# Nanobody substitutions against muconolactone Delta-isomerase

Target, muconolactone Delta-isomerase: MLFHVRMDVAIPRDLDPAERDRLVAREKARALQLQEHGIWVHLWRVVGAYSNISVFDVQDTGELHDLLWSLPLFPFMRVEVTALTEHPSTQRAGQTVAEPTVRPPHT

Starting nanobody (VHH): QVQLVESGGGLVQAGGSLRLSCAASGFSRFMPYQAWFRRAPGKEREFVAAIDWLEGDTYYTDSVKGRFTISRDHAKNTVSLQMNSLRPEDTAVYYCARDFMYDDDFSPELFDYWGQGTRVTVSA

Modelled complex:
């Protein structure tokens, strides 16, 4: 199942800089791991904010929950989840587009 | 429902071997680490070994490196600890544990789920 997820990150300003850098490095490592396994399918920077728009491919909401809670920066996140399903008008790569045999008249 | 059940403990002579098993149920593949801890009589729980569930990377405390091997079986949802060249100092109750945060700090306080433990006794 695909889930659209927006993550807004706000690391406390008084967090020890060494601890902040360690958590950020662990977060990056987890994100790369999940991307390499085809689970974190899209990861995009929200322009001008410490936020991302992501798409995850997981089995269900329970898996998504556990995944998000595993992120080192999760305690500092606001997360918005939207479940997705296939749109009937989606054009897949490698599909041949058939021309319509009948067209409605116009003018 | 989350459960961890250890098995394979027992009495063995020094230099011998034991294989511990941990059956896990109700855990998703995204709970990052499954670990073994042990508690010797009169001591606190200490880290023994951990495995990254998704990647398979392994971690060991220094005193067991080269003697103990942690492994995972995704199909059976189990983790095993092969313990070779056992010493009297390895005598302890061994606990299987799982966390849910991707952090390689293996402090016992950071693990949320624990088995009941299995006793290993190594005689001189």

The site is largely helical. One side presents target R22, R26 and R30, followed by Q33 and H37. The other carries the acidic target residues E63 and D66 and runs through W69 and S70 into a loop containing P72 and P75. Target L34, I39, V58 and L67 form a hydrophobic patch.

Numbering is sequential along each chain and follows no antibody scheme. All structures and outcomes here come from computation, with nothing measured. Each step modifies the parent sequence, meaning the best nanobody up to that point.

## Step 1: D104Q

Binder D104, in CDR3, rests against target R26. The predicted change in binding for D104Q is a decrease. Glutamine still reaches target R26, while binder Y102 gains contact with target Q33 and binder M101 leaves target P75. Removing a negative charge beside the target's arginines is the likely cost, and D104 stays.

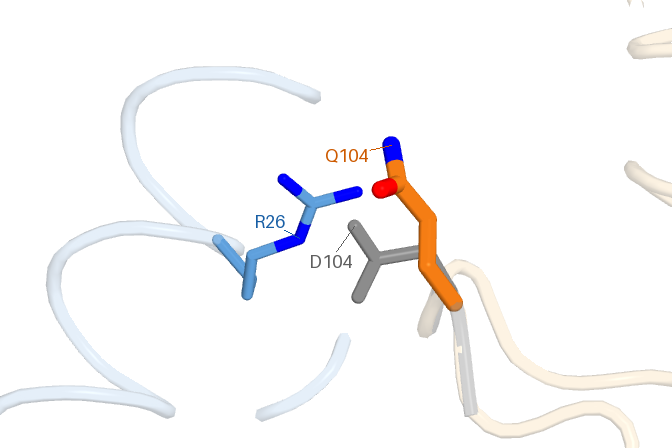
D104Q beside target R26, with the old side chain in gray, the new one in orange and target residues in blue. Each close-up shows one of several predicted models, with close polar atoms joined by dashes; the text follows the consensus of the predictions, so the two can differ.

## Step 2: Y33T+L54V

Binder Y33, in CDR1, hydrogen-bonds to target R26, and binder L54, in CDR2, lies against target Q33 and H37. With Y33T+L54V in place, predicted binding is much weaker than for the parent sequence. The variant cannot be placed reliably on the target. Both side chains become shorter and may no longer reach their partners, but their effects cannot be separated. Neither is kept.

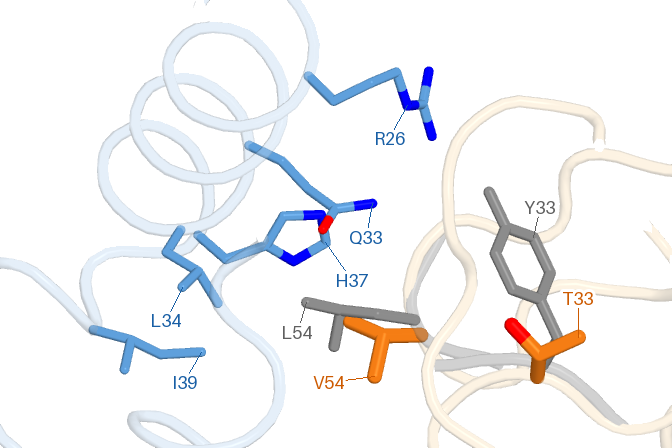
Y33T+L54V laid onto the parent's pose, with target R26, Q33, L34, H37 and I39.

## Step 3: D104Y

Binder D104, next to target R26, now becomes tyrosine. The modelled interaction between the target and the D104Y variant suffers badly, and the substitution is dropped. No dependable binding geometry emerges. Like glutamine, tyrosine removes the charge, and its large ring may also be hard to accommodate.

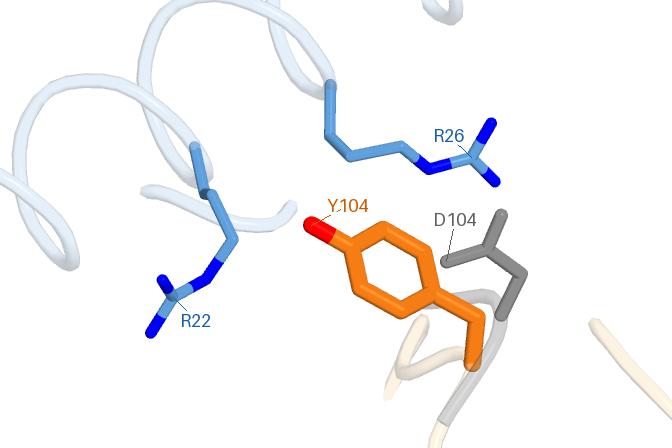
D104Y with target R22 and R26.

## Step 4: L54S

Binder L54, which touches target Q33 and H37, is replaced by a small, polar serine. For L54S, the computed effect on binding is a large decrease. The complex is too uncertain for contacts to be read. Leucine probably supplies nonpolar bulk that helps seat CDR2 on the helix, and it remains.

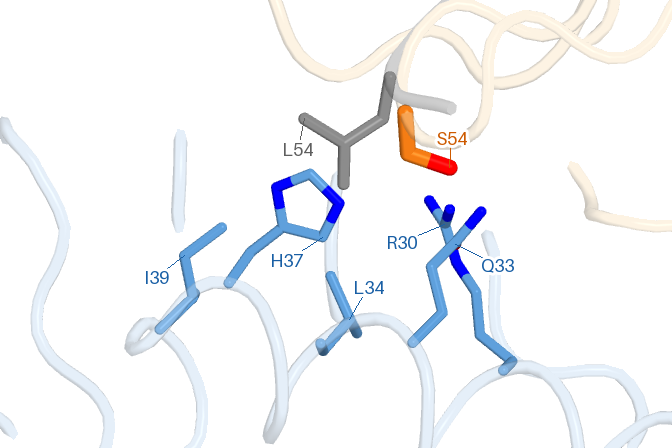
L54S laid onto the parent's pose, with target R30, Q33, L34, H37 and I39.

## Step 5: M101R

Binder M101, in CDR3, lies across target P72 and P75. With M101R in place, binding is predicted to be stronger than for the parent sequence. Arginine keeps both proline contacts, adds target S70 and hydrogen-bonds to the backbone of target W69. Its long stem appears to do methionine's job while its tip provides a polar anchor. M101R is carried forward.

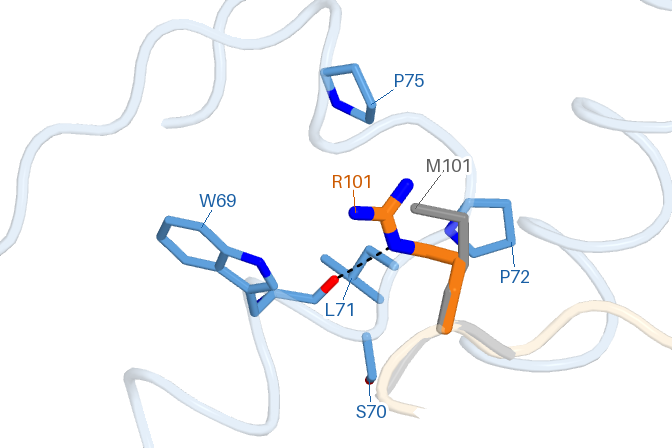
M101R with target W69, S70, L71, P72 and P75.

## Step 6: Y102T

Binder Y102 sits among target R26, A29, R30 and P72, and its backbone hydrogen-bonds to that of target S70. The predicted interaction with the Y102T variant suffers heavily, so tyrosine stays. No trustworthy placement is found. Threonine is probably too short to span the target's helix and loop as the ring does.

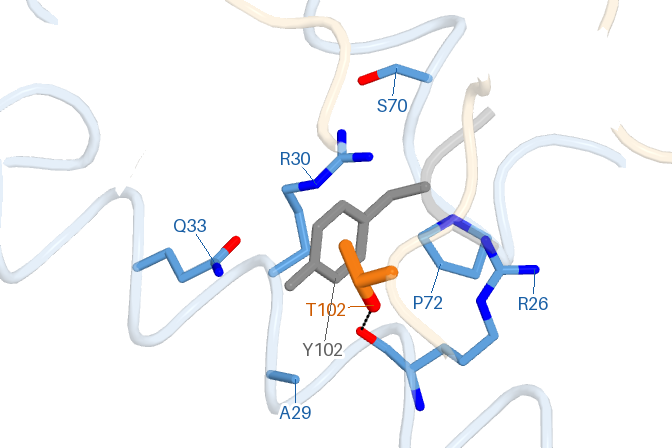
Y102T with target R26, A29, R30, Q33, S70 and P72.

## Step 7: Y102W

The same binder tyrosine, bridging target P72 and the helix around target A29, becomes tryptophan. The expected change in binding for Y102W is a decrease. The new residue holds the helix contacts and the backbone bond but misses target P72. Binder R101 also loses its bond to target W69 and its contact with target S70. The larger ring seems to fit only by disturbing its neighbour, and it is not adopted.

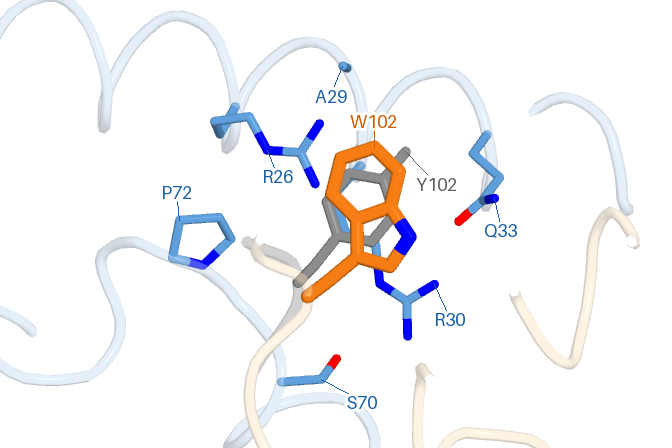
Y102W with target R26, A29, R30, Q33, S70 and P72.

## Step 8: D52E

Binder D52, in CDR2, hydrogen-bonds to target Q33. With D52E in place, modelled binding is stronger than for the parent sequence. Glutamate preserves that bond and adds a salt bridge to target R30, while binder E55 settles against target H37. The extra methylene probably lets one carboxylate reach two partners. D52E joins M101R in the parent sequence.

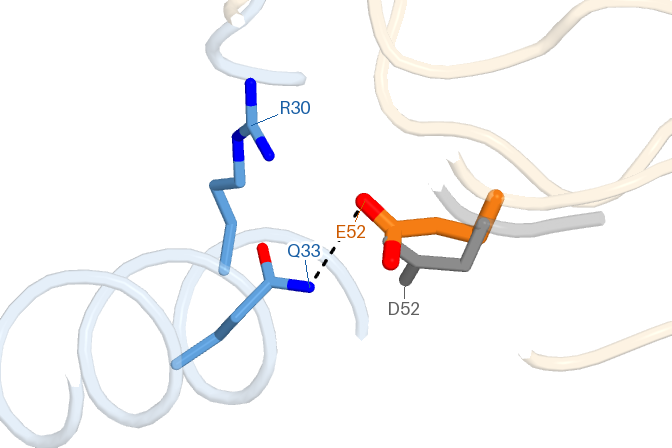
D52E with target R30 and Q33.

## Step 9: F30V

Binder F30, in CDR1, covers target L34, I39, V58, E63, D66 and L67, and its backbone hydrogen-bonds to target R30. The computed interaction with the F30V variant is essentially unaffected.

Valine retains the backbone bond but gives up target L34, I39 and V58. The bridge from binder E52 to target R30 and the bond from binder E55 to target H37 also disappear. Binder R29 now leans on target I39 and E63, which may compensate, though the contacts do not fully explain the tolerance. The parent sequence keeps F30.

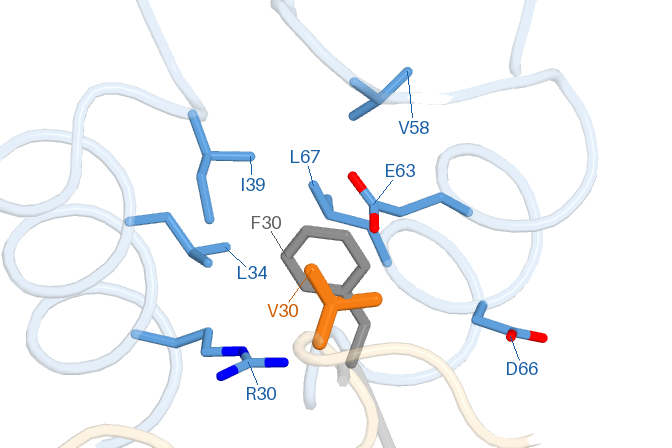
F30V with target R30, L34, I39, V58, E63, D66 and L67.

## Step 10: S28H+F30N

Binder S28 hydrogen-bonds to target D66, close to where binder F30 covers the hydrophobic patch. For S28H+F30N, predicted binding decreases, and the pair is set aside.

Histidine bonds to target D60 and D66 and touches target G62 and E63. Asparagine keeps the backbone bond but otherwise meets only target E63, and binder E52 loses its salt bridge. Leaving the patch uncovered may outweigh the new polar contacts, since valine at least reaches target L67, but neither substitution is tested alone.

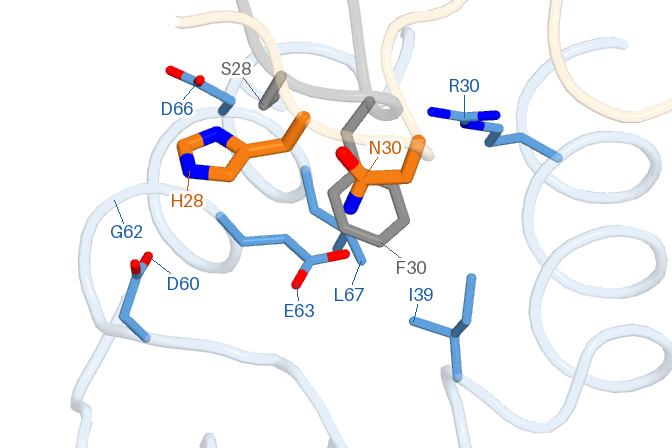
S28H+F30N with target R30, I39, D60, G62, E63, D66 and L67.

## Step 11: E55D+F100A

Binder E55 lies against target Q33 and H37 and hydrogen-bonds to the histidine. Binder F100 only grazes target D66, W69 and S70 in the current parent. With E55D+F100A in place, binding is expected to be stronger than for the parent sequence.

Aspartate hydrogen-bonds to both target Q33 and H37, while alanine makes only glancing contact with target W69 and S70. The gain could come from the shorter acid's fit, the removal of an underused ring, or both. The two are carried forward together.

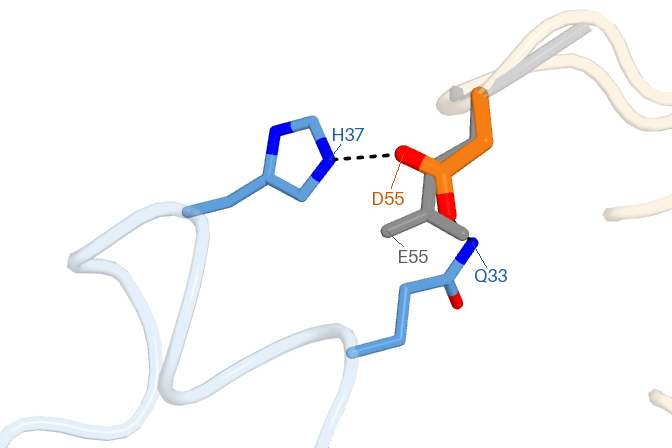
E55D with target Q33 and H37.

## Step 12: D99R

Binder D99, in CDR3, has no persistent contact with the target. The computed change in binding for D99R is an increase. Arginine has no such contact either, although binder R101 now also reaches target L71. The effect may be indirect, through loop shape or overall charge, and the contacts do not settle which. D99R enters the parent sequence.

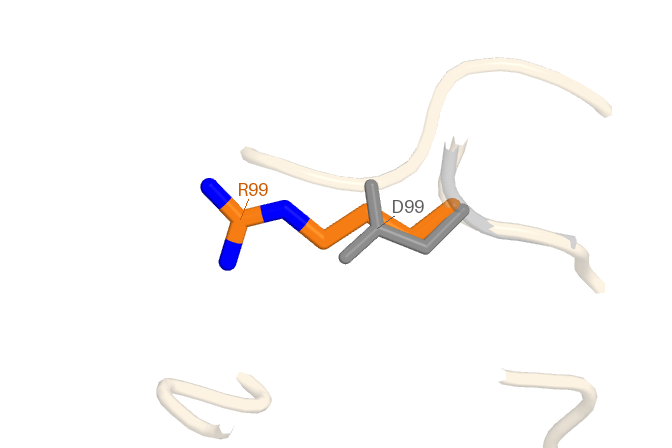
D99R, with no target residue near enough to be drawn.

## Step 13: Y33Q+A100N

Binder Y33 hydrogen-bonds to target R26, and binder A100 brushes target W69 and S70. With Y33Q+A100N in place, predicted binding is weaker than for the parent sequence.

The new glutamine finds no lasting partner, while asparagine rests on target W69. Binder P32 and E52 lose their respective contact and salt bridge with target R30, and binder R101 leaves target S70. Losing tyrosine's reach is a plausible cause, but asparagine may contribute. Neither is retained.

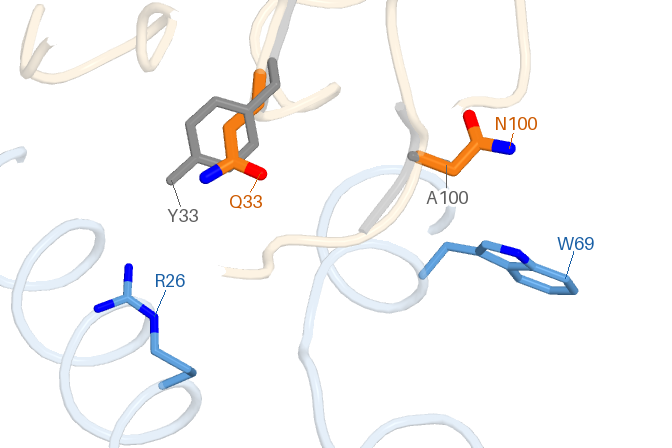
Y33Q+A100N with target R26 and W69.

## Step 14: A100L

Binder A100, at the fringe of target W69 and S70, grows to leucine. The modelled interaction with the A100L variant is about unchanged. Leucine lies against target W69, while binder P32 loses contact with target R30. Extra surface here seems to add little, and alanine stays.

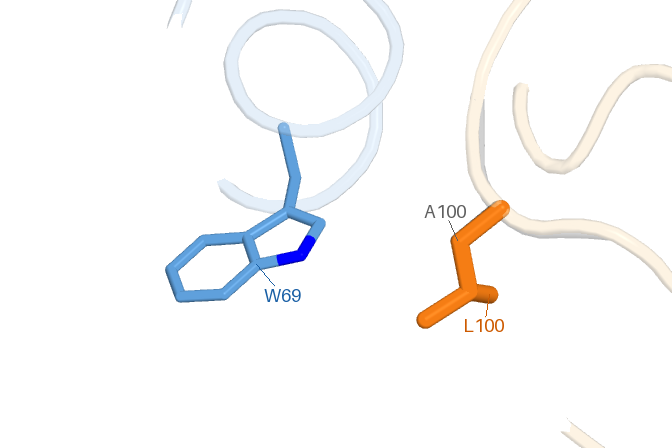
A100L with target W69.

## Step 15: D55H

Binder D55 hydrogen-bonds to target Q33 and H37. The predicted result for D55H is a large decrease in binding. The new histidine touches target H37 but makes neither bond. A bulkier, mostly neutral ring probably cannot stand in for a carboxylate accepting two hydrogen bonds, and the substitution is discarded.

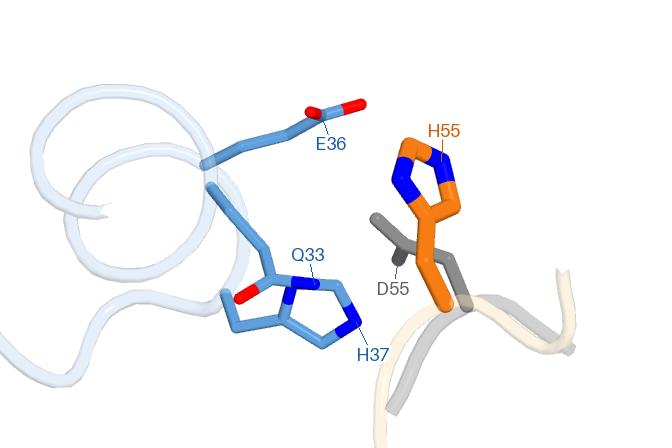
D55H with target Q33, E36 and H37.

## Step 16: L54T

In the current parent, binder L54 rests on target Q33. With L54T in place, computed binding is weaker than for the parent sequence. Threonine touches both target Q33 and H37, and binder P32 slips off target R30. These contacts explain little by themselves, but as with serine, a smaller and more polar side chain may cover the helix less well. L54 is retained.

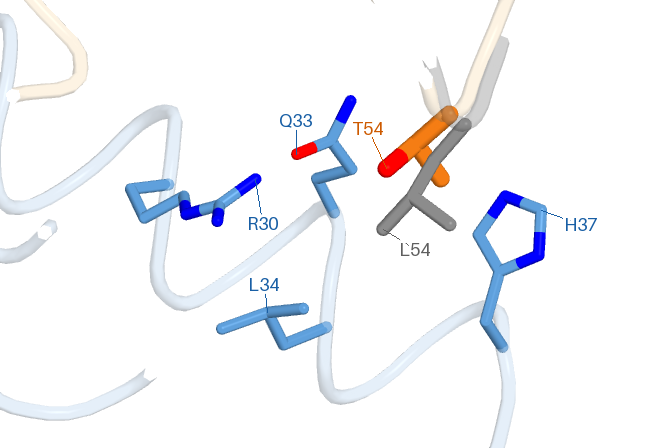
L54T with target R30, Q33, L34 and H37.

## Step 17: D55P

Binder D55, bonded to target Q33 and H37, becomes proline. The predicted interaction with the D55P variant suffers severely, so aspartate remains.

Proline only touches target H37. Binder P32 and E52 lose their respective contact and salt bridge with target R30, and binder D104 trades a salt bridge with target R26 for one with target R22. Proline's side chain cannot hydrogen-bond, and its rigid backbone may shift the wider interface.

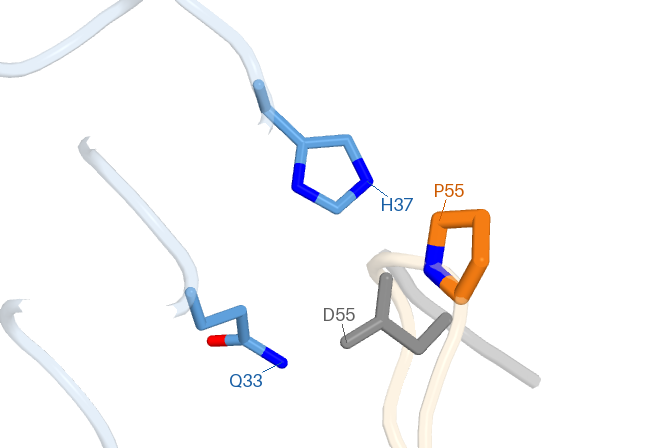
D55P with target Q33 and H37.

## Step 18: L54G

This substitution removes the side chain that binder L54 lays against target Q33. The expected change in binding for L54G is a large decrease. Glycine makes no stable contact, binder D55 loses its bond to target H37, and the packing of binder P32 and salt bridge of binder E52 with target R30 vanish. Binder D104 gains a bridge to target R22. Lost bulk and added flexibility probably loosen CDR2, and L54G is not kept.

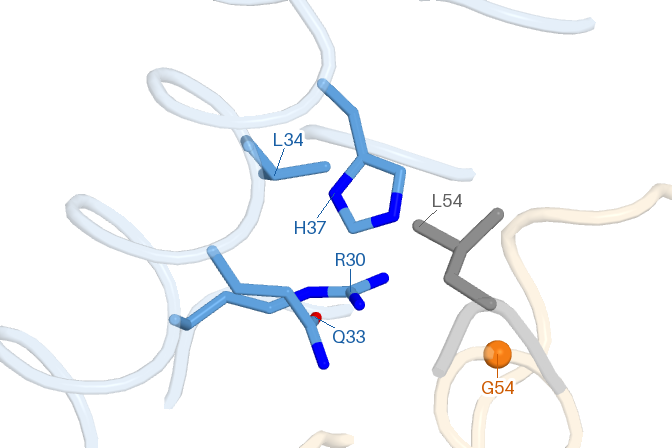
L54G with target R30, Q33, L34 and H37.

## D52E+E55D+D99R+F100A+M101R

The best design overall is the parent sequence established in step 12. Its predicted binding is far better than that of the starting nanobody, and its interface is modelled with confidence.

Final sequence: QVQLVESGGGLVQAGGSLRLSCAASGFSRFMPYQAWFRRAPGKEREFVAAIEWLDGDTYYTDSVKGRFTISRDHAKNTVSLQMNSLRPEDTAVYYCARRARYDDDFSPELFDYWGQGTRVTVSA

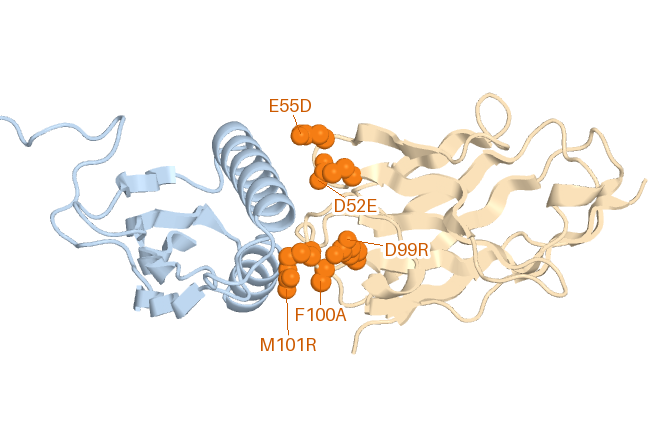
The final complex, with the target in pale blue, the binder in pale orange and side chains that differ from the start as orange spheres.

## What the target wants from a binder

Along the target's arginine-rich helix, the predictions favor acids of suitable length. Binder E52 reaches target R30 and Q33, binder D55 bonds to target Q33 and H37, and binder D103 and D104 pair with target R22 and R26, respectively. Binder position 54 does best with leucine's nonpolar bulk.

In CDR3, they favor tyrosine at 102 to span the target's helix and loop, and arginine at 101 to cover the target's prolines and bond to its backbone. Arginine at binder position 99 also helps, apparently indirectly. There is more latitude at binder position 30, where valine matches phenylalanine, and at 100, where leucine matches alanine. Binder Y33 is prudent to keep, although it is only ever replaced alongside another residue.

On the binder, the predictions argue against removing the acid at 55 or 104, shrinking L54, or exchanging Y102 for either a small side chain or a larger ring. More tentatively, they disfavor a polar residue at position 30, facing the target's hydrophobic patch.